Researcher: The binder covers a helix and its flanking loops near the C-terminal end of nucleoside 2-deoxyribosyltransferase from Candidatus Saccharibacteria.

The target sequence is: MQANYSNQPLHHPTPGQPAIFLAGPTPRFDVASQQLISASWRPEAVRIFAALGYEGIVYAPENHDASPQRELDLLKQARWEWEALDAATVVLFWVPRVIDRSLPTLGMPAFTTNVEFGFHIGKNPAKVIYGHPESAPKTRYLDALYTEHTGRQPGKTLEETITQAIACARALQAQDN

The starting antibody Fv is: VH: QVQLVQSGAEVKKPGSSVKVSCKASGGNFRNYAISWVRQAPGQGLEWMGWIFVRTGNTNYAQKFQGRVIITADESSNTAYMELNSLKSEDTAVYYCAKYDFWRRLLDDNKDLSDIEIWGQGTMVTVSS VL: DIVLTQTPLSLPVSLGDQASISCRSSQSLQDGDGVNWLHWYLQKPGQSPKLLIYKASNRISGVPDRFSGSGSGTDFTLKISRVEAEDLGVYFCSQDHISHPITFGAGTKLELK

Backbone model:
């Protein structure tokens, strides 16, 4: 298993090597205090992929140390993500949304994730795997799009969602061969 | 007004197959999710699976995976449920039901009279 | 799978009585927006089930206001304030939480004493 982060050069898969892109909200930091508002879910995802014996690439669009991204070149980040998405066998969406009015920036609203999900489910639903914690708010539209366009039910834990993504990657590679 | 009319009762031998039809009238069949539910005599309700008519995507309950095939024909506004390798335990009334996933999203509790519409049921008896 | 446990399984009543039926879920049916994905059905003899209450407490159009649903999370109740003859039959609760296969309670038979 190879974890490839957006602050590193893109690693291209070899023939027959699966690659899974980890879509979803990124860590959020308070600008004034520099305190972490919401931690990344991707370090835990990487541990789960390893524990399940996954032998492909995992693309993580964040810094490898989960640190805040410095003055980001939006174009550079977007190009890395486009290339990673092109190389990916499966796009995994994990939506651990938190909307808490008492927190700066509402916590982990994941607004951009909604747009990305809508784009990918419309473009190629066969490559989309999706889940969220049962406690996540404002997921019903994504749930309906996913269920209707794939026939699948959303994963209810990160591990279940990753298990589905690994199985999906295997199935899509079998079709290509 | 949406109505679902199912095919008539059937008597089948163990090991054979049955295919029950569910014809929709009213509304727009393409927008429906059609669910299949069975009820053995004197027993509760058991969900078998559904189909989204517009996309053709299906989801089956684990118990029926490999034995059930749910399909839809838009030209005839008809959904079908086929159950293979019949056993005496499959003796039941089989219902189709319309589910409207998009209206569920809107959650307008006014005018929900047709959010879920059931067919009349089809008795399938499996006996030697 | 989510197990729904109904009590009582049989509820003998006189016309005009109040009736109360409980449904308990093995897991919370409440989603992250506070919506409870629990529904109530009535099945009269020889008929298909008919949806009465949607999302725990919402009466379907045409269902009399003597029917009310309540509860959240794992514990839900259907009440009939004054039972009429047309209310007799079997009541089922059902859940359709998007991440789980659809399941039904075993049913509660509402019948005359």
């Amino acid at each position: 298993m190879q974890a490839n982060y957006s602050n590193q050069p893109l690693h291209h898969p070899t023939p027959g090597q699966p690659a899974i892109f980890l879509a979803g909200p990124t860590p959020r930091f308070d600008v004034a205090s520099q305190q972490l508002i919401s931690a990344s879910w991707r370090p835990e995802a990487v541990r789960i992929f390893a524990a399940l014996g996954y032998e492909g690439i995992v693309y993580a669009p964040e810094n490898h140390d989960a640190s805040p991204q410095r003055e980001l070149d939006l174009l550079k980040q977007a190009r890395w993500e486009w290339e990673a998405l092109d190389a990916a066998t499966v796009v995994l969406f994990w939506v651990p949304r938190v909307i808490d009015r008492s927190l700066p920036t509402l916590g982990m609203p994941a607004f951009t994730t909604n747009v990305e999900f809508g784009f990918h489910i419309g473009k190629n639903p066969a490559k989309v795997i999706y889940g969220h914690p049962e406690s996540a708010p404002k997921t019903r539209y994504l749930d309906a799009l996913y269920t209707e366009h794939t026939g699948r039910q959303p994963g209810k834990t990160l591990e279940e969602t990753i298990t589905q993504a690994i199985a999906c990657a295997r199935a899509l590679q079998a079709q290509d061969n | 007004q949406v109505q679902l009319v199912q095919s008539g009762a059937e008597v089948k031998k163990p090991g054979s197959s049955v295919k029950v039809s569910c014809k929709a009238s009213g509304g727009n069949f393409r927008n429906y999710a059609i669910s299949w539910v069975r009820q053995a005599p004197g027993q509760g309700l058991e969900w078998m699976g559904w189909i989204f008519v517009r996309t053709g995507n299906t989801n089956y309950a684990q118990k029926f995976q490999g034995r059930v095939i749910i399909t839809a024909d838009e030209s005839s506004n008809t959904a079908y449920m086929e159950l293979n390798s019949l056993k005496s335990e499959d003796t039941a009334v089989y219902y189709c039901a319309k589910y409207d996933f998009w209206r569920r999203l809107l959650d307008d509790n006014k005018d929900l009279s047709d959010i879920e519409i059931w067919g009349q049921g089809t008795m399938v008896t499996v006996s030697s | 799978d989510i197990v729904l446990t109904q009590t009582p399984l049989s509820l003998p009543v006189s016309l005009g009585d109040q009736a109360s039926i409980s449904c308990r879920s093995s897991q919370s049916l409440q989603d992250g927006d506070g919506v409870n994905w629990l529904h109530w059905y009535l099945q009269k003899p020889g008929q298909s089930p008919k949806l009465l209450i949607y999302k725990a407490s919402n009466r379907i159009s045409g269902v009399p206001d003597r029917f009310s649903g309540s509860g959240s999370g794992t514990d839900f109740t259907l009440k009939i304030s004054r039972v009429e003859a047309e209310d007799l039959g079997v009541y089922f609760c059902s859940q359709d939480h998007i991440s789980h296969p659809i399941t039904f309670g075993a049913g509660t038979k509402l019948e005359l004493k």

What holds them together?

Modeller: Every structure and binding outcome here is a computed prediction, not a measurement. H: and L: mark the binder's heavy and light chains, each numbered sequentially, and target residues have no prefix. CDR-H2 and CDR-H3 surround Glu148 on the helix. CDR-L1 meets Glu134, Lys138 and Arg140, while CDR-L3 lies near Asp143 and the loop around Gln153. Each variant is compared with the template, the best design so far.

Researcher: Would L:Gly32Arg be a step backward for this binder?

Modeller: Yes, predicted binding worsens sharply. In CDR-L1, L:Gly32 forms a backbone-to-backbone hydrogen bond with Glu134. With arginine, no reliable bound structure emerges. This close approach may depend on glycine's small size and flexible backbone.

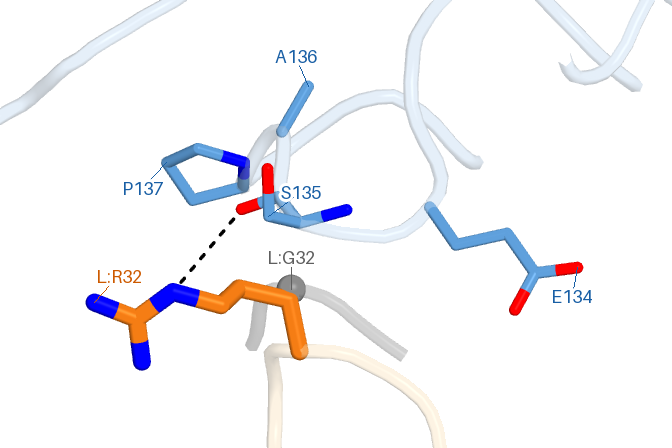
L:Gly32Arg beside Glu134 to Pro137, with the old side chain gray, the new one orange and target residues blue. Only one of the repeated predictions is pictured each time, with dashes for its possible hydrogen bonds; the text counts only contacts that most of the models share.

Researcher: True or false: H:Phe101Leu would boost affinity for the target.

Modeller: False; predicted affinity stays about level. H:Phe101 in CDR-H3 rests against Thr147. Leucine keeps that contact and adds Ala144, while L:Trp37 loses touch with Arg140. Either hydrophobic side chain seems adequate in this setting, and the template stays.

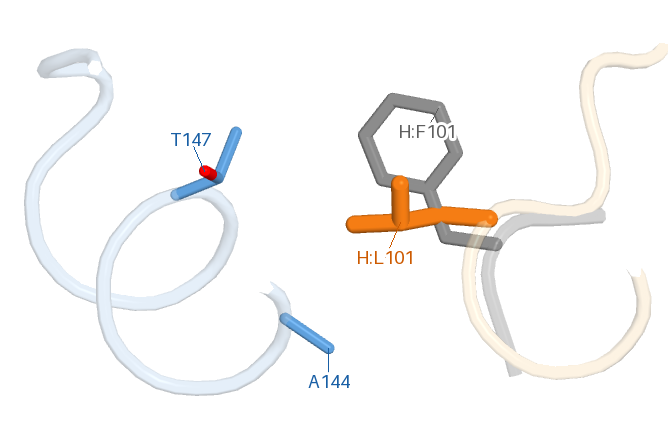
H:Phe101Leu with Ala144 and Thr147.

Researcher: Is L:Ser28Asn together with L:Trp37Tyr expected to increase affinity?

Modeller: No; little change is expected. L:Ser28 and its replacement only graze Glu134. The framework residue L:Trp37 lies against Arg140, which the smaller tyrosine hardly reaches. Elsewhere, the salt bridge from L:Asp31 to Arg140 disappears, and L:His97 replaces L:His100 in hydrogen bonding to Glu134. Gains and losses may cancel, and neither mutation is kept.

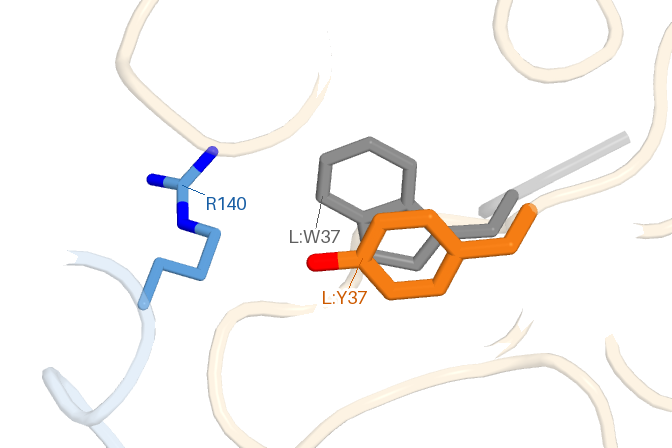
L:Trp37Tyr with Arg140.

Researcher: If we make L:Ile98Thr, do we lose affinity?

Modeller: No, we are predicted to gain it, and this becomes the template. L:Ile98 in CDR-L3 touches Asp143 and Pro154, and its backbone hydrogen bonds to Gln153. Threonine keeps the packing without that bond, and L:His97 loses contact with Glu134. The contacts don't explain the gain, though a smaller, polar side chain may suit the charged Asp143 better.

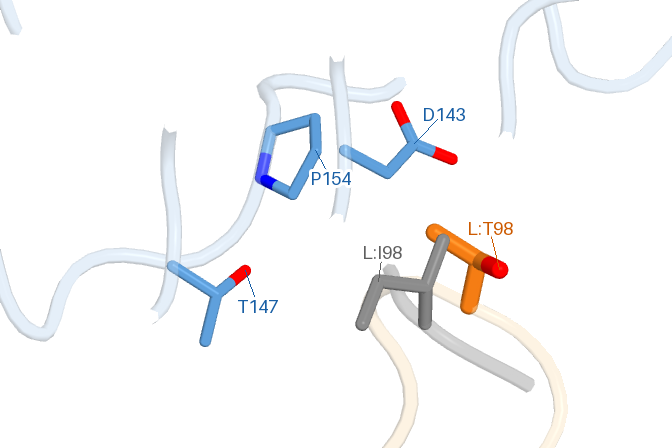
L:Ile98Thr with Asp143, Thr147 and Pro154.

Researcher: Would H:Asn57Leu set the binder back?

Modeller: Yes, a long way in the prediction. H:Asn57 in CDR-H2 hydrogen bonds to the backbone of Glu148 and His149 and lies against Thr150 and Gly151. The leucine variant cannot be placed with confidence. A helix end exposes backbone carbonyls, which an amide can satisfy and a hydrocarbon cannot, so that is the likely cause.

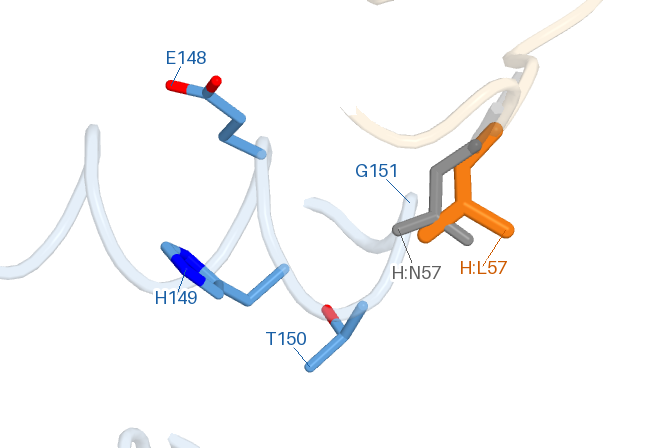
H:Asn57Leu with Glu148, His149, Thr150 and Gly151.

Researcher: True or false: H:Phe52Gln would strengthen binding.

Modeller: False; computed affinity drops steeply. The ring of H:Phe52 in CDR-H2 covers Thr147 and Glu148, and with glutamine the binding mode becomes uncertain. A flexible, polar side chain probably cannot replace that flat, nonpolar surface against the helix.

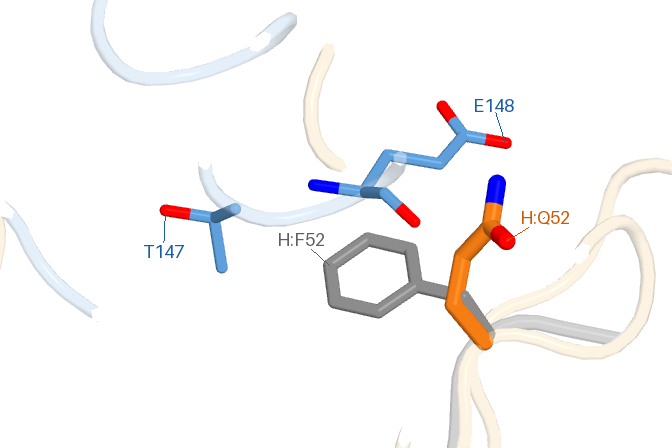
H:Phe52Gln with Thr147 and Glu148, the variant laid onto the earlier design's pose.

Researcher: Are L:Asp31His and L:His100Tyr together expected to increase affinity?

Modeller: No; a large decrease is expected. In this template, L:Asp31 only brushes Glu134 and Arg140, while L:His100 hydrogen bonds to Glu134 and touches Lys156. The variant yields no dependable complex. Removing a negative charge near Arg140 or disturbing the bond to Glu134 could matter, but the two effects cannot be separated.

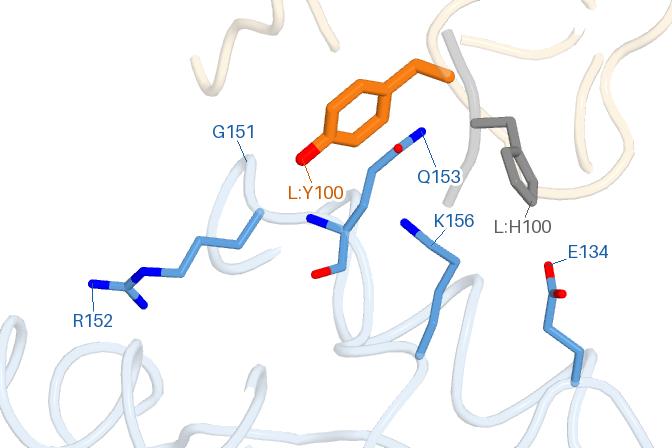
L:His100Tyr near Glu134, Gln153 and Lys156, the variant laid onto the earlier design's pose.

Researcher: Does L:Ser99Leu cost us affinity?

Modeller: No, modelled affinity rises, and the mutation joins the template. L:Ser99 hydrogen bonds with Pro154 and Lys156, whereas leucine lies against Arg140 and Asp143, so CDR-L3 sits differently. L:Asp96 gains a salt bridge to Arg140, the backbones of L:Asp96 and L:His97 hydrogen bond to that arginine, and the positive L:Lys55 is no longer close to it. Leucine plausibly favors this arrangement by covering the nonpolar parts of the helix side chains.

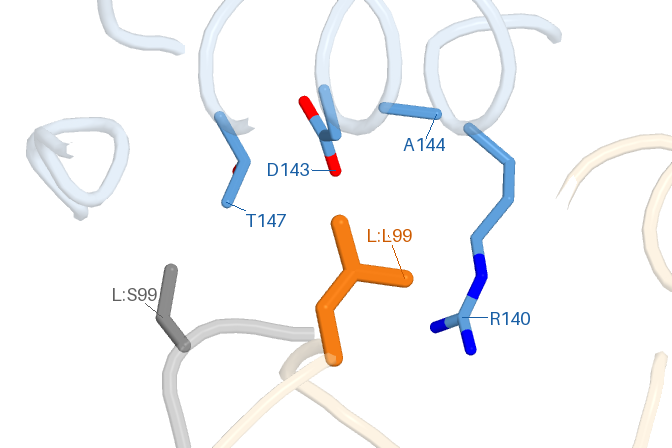
L:Ser99Leu with Arg140, Asp143, Ala144 and Thr147, the old binder laid onto the new pose.

Researcher: Would H:Phe101Ile with H:Leu105Trp be a step backward?

Modeller: Yes, predicted binding is far weaker. In CDR-H3, H:Phe101 now touches Ala144, and H:Leu105 nestles against Arg140 and Tyr141. With both replaced, no convincing complex forms. Tryptophan may be too bulky, or the branched isoleucine may fit poorly; this pair doesn't say which.

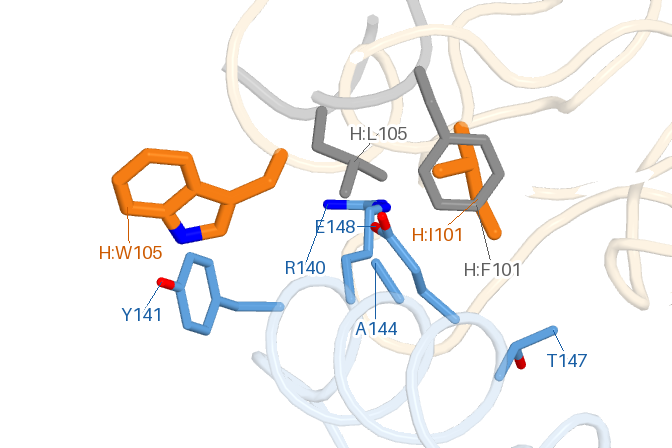
H:Phe101Ile and H:Leu105Trp with Arg140, Tyr141, Ala144, Thr147 and Glu148.

Researcher: True or false: H:Trp102Arg plus L:His100Trp would boost affinity.

Modeller: True, predicted affinity goes up, and both enter the template. H:Trp102 lies against Tyr141, Ala144 and Leu145 and hydrogen bonds to Glu148. Arginine trades that for a hydrogen bond to Tyr141 and a salt bridge with Glu148. L:Trp100 keeps the histidine's packing and backbone hydrogen bond with Gln153. The new charge pairing is an appealing explanation, but neither mutation can be credited alone.

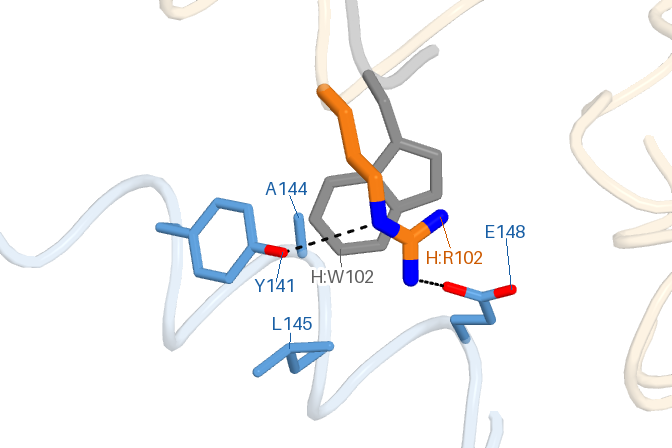
H:Trp102Arg with Tyr141, Ala144, Leu145 and Glu148.

Researcher: Should we expect higher affinity from H:Arg54Pro with H:Phe101Leu?

Modeller: No; a steep fall is expected. H:Arg54 in CDR-H2 forms a salt bridge with Glu148, which proline scarcely contacts. Leucine still touches Ala144, as H:Phe101 does, but H:Arg102 also loses its bridge to Glu148. Stripping the glutamate of its positive partners probably hurts, despite new salt bridges from L:Asp31 and L:Asp33 to Arg140.

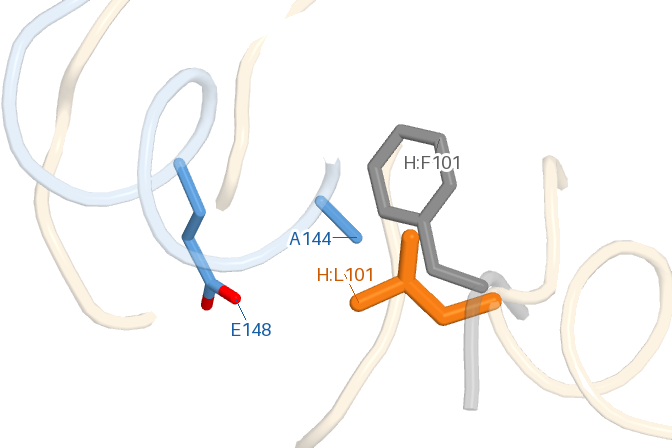
H:Phe101Leu with Ala144 and Glu148.

Researcher: If we make H:Leu105Phe, do we lose affinity?

Modeller: No, predicted affinity holds about steady. Leucine contacts Arg140 and Tyr141, while phenylalanine contacts Arg140 and Ala144, and L:Leu99 loses touch with Arg140. This looks like an even exchange of packing, so the template keeps leucine.

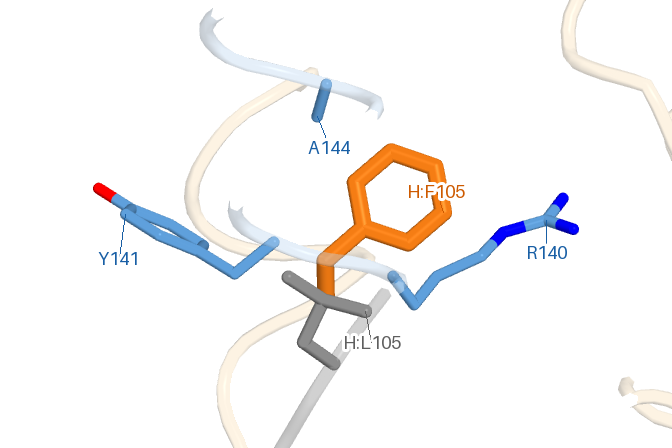
H:Leu105Phe with Arg140, Tyr141 and Ala144.

Researcher: Would L:Gly32Ser combined with L:Trp37Tyr move us backward?

Modeller: Yes, modelled binding worsens greatly. Serine gives up glycine's backbone bond with Glu134, instead touching Ser135 and hydrogen bonding to the backbone of Ala136. Tyrosine meets Arg140 as tryptophan does. The salt bridges from L:Asp33 to Lys138 and from H:Arg102 to Glu148 both vanish. Since arginine at L:32 also fares badly, I suspect the loss of glycine, though this variant doesn't isolate it.

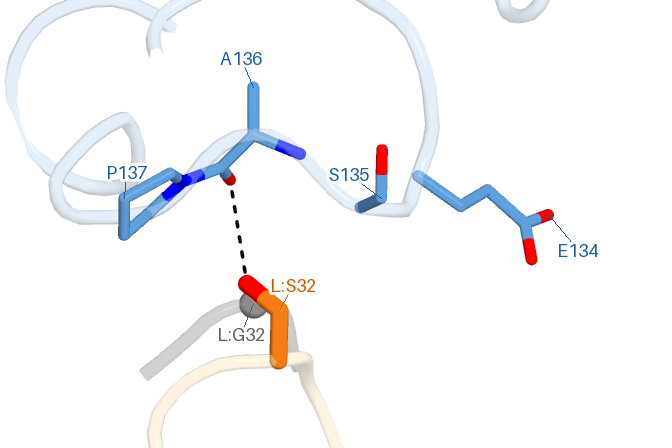
L:Gly32Ser with Glu134, Ser135, Ala136 and Pro137.

Researcher: True or false: L:Asp33Asn would raise affinity.

Modeller: False; computed affinity goes down sharply. L:Asp33 in CDR-L1 lies against Pro137 and Lys138, hydrogen bonds to the lysine's backbone and forms a salt bridge with its side chain. Asparagine leaves the binder without a trustworthy placement. The two residues are nearly the same shape, which points to the negative charge as the key.

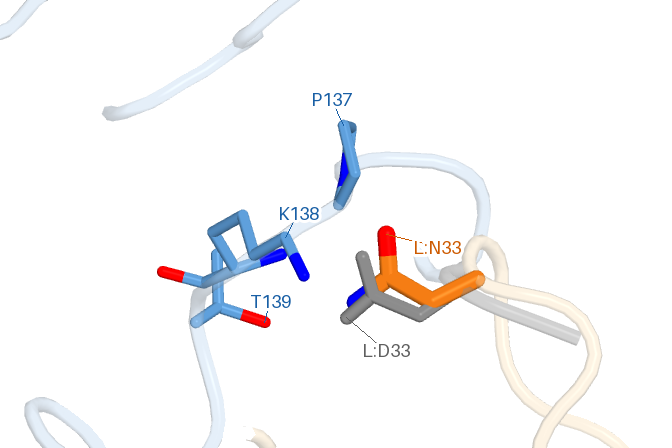
L:Asp33Asn with Pro137, Lys138 and Thr139, the variant laid onto the earlier design's pose.

Researcher: Is H:Phe101Leu alone expected to increase affinity on the current template?

Modeller: No; a decrease is expected, although the same mutation is neutral in the starting design. Leucine keeps the Ala144 contact, but H:Arg102 loses its bridge to Glu148, and H:Leu105 and the backbone of L:Asp96 lose contacts with Arg140. The ring may now help position its neighbors. The drop is smaller than with H:Arg54Pro included, suggesting that proline adds its own penalty.

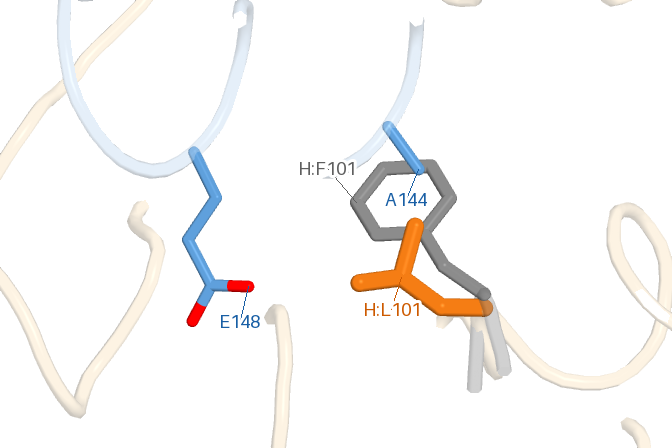
H:Phe101Leu with Ala144 and Glu148.

Researcher: If we make H:Leu105Trp and L:Asp33Leu, do we lose affinity?

Modeller: Yes, predicted affinity falls heavily. The template has H:Leu105 against Arg140 and Tyr141 and L:Asp33 paired with Lys138; the variant has no credible bound arrangement. Losing the charge could be enough, judging from L:Asp33Asn. Tryptophan at H:105 appears only in pairs, so its own effect remains unknown.

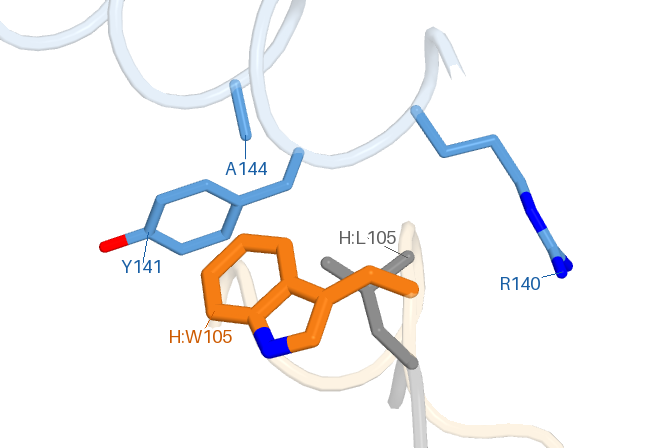
H:Leu105Trp with Arg140, Tyr141 and Ala144.

Researcher: Would L:Pro101Thr be a step backward?

Modeller: Yes, predicted binding weakens. L:Pro101 in CDR-L3 only skims Gln153, and threonine makes no lasting contact. Yet L:Thr98 and L:Trp100 lose their backbone hydrogen bonds to Gln153, and H:Asn59 loses its bond to the backbone of Gly151. Proline's rigid ring probably holds the loop in shape.

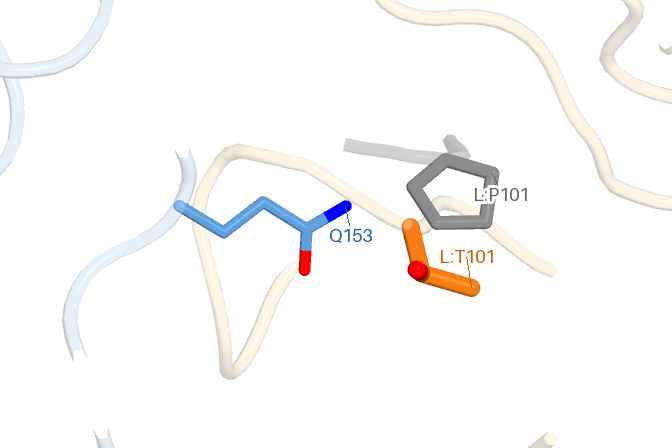
L:Pro101Thr with Gln153.

Researcher: Which design comes out best overall?

Modeller: The template carrying L:Ile98Thr, L:Ser99Leu, L:His100Trp and H:Trp102Arg. Its interface is confidently modelled, and it is predicted to bind far better than the start.

Its sequence is: VH: QVQLVQSGAEVKKPGSSVKVSCKASGGNFRNYAISWVRQAPGQGLEWMGWIFVRTGNTNYAQKFQGRVIITADESSNTAYMELNSLKSEDTAVYYCAKYDFRRRLLDDNKDLSDIEIWGQGTMVTVSS VL: DIVLTQTPLSLPVSLGDQASISCRSSQSLQDGDGVNWLHWYLQKPGQSPKLLIYKASNRISGVPDRFSGSGSGTDFTLKISRVEAEDLGVYFCSQDHTLWPITFGAGTKLELK

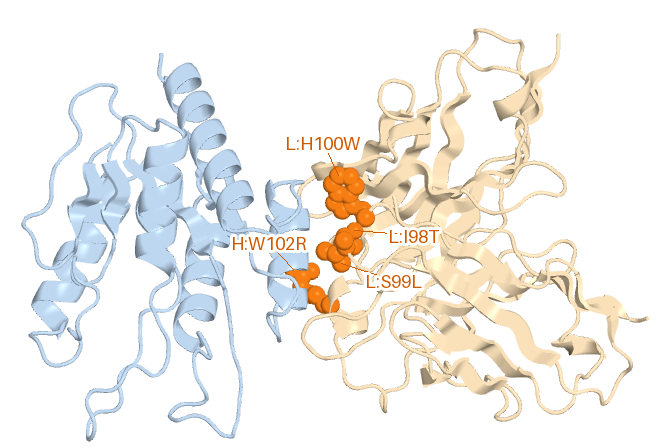
The whole final complex, with the target pale blue, the binder pale orange and side chains that differ from the start as orange spheres.

Researcher: So what does this target want from a binder?

Modeller: The predictions favor positive charge around Glu148, from H:Arg54 and H:Arg102, an aromatic ring at H:52 over Thr147 and Glu148, and a hydrogen-bonding side chain like H:Asn57 at the helix end. Along the helix they favor phenylalanine at H:101, leucine or phenylalanine at H:105, and leucine at L:99, with L:Asp96 pairing with Arg140. The loop before the helix suits glycine at L:32 and a negative charge at L:33 facing Lys138. Near Gln153, they favor threonine at L:98 and proline at L:101, apparently supporting CDR-L3's backbone hydrogen bonds.

They argue against adding a side chain at L:32, neutralizing L:Asp33, making H:57 hydrophobic or H:52 polar, and putting proline at H:54. They also caution against assuming that a mutation tolerated in one template stays harmless once the surrounding interface changes.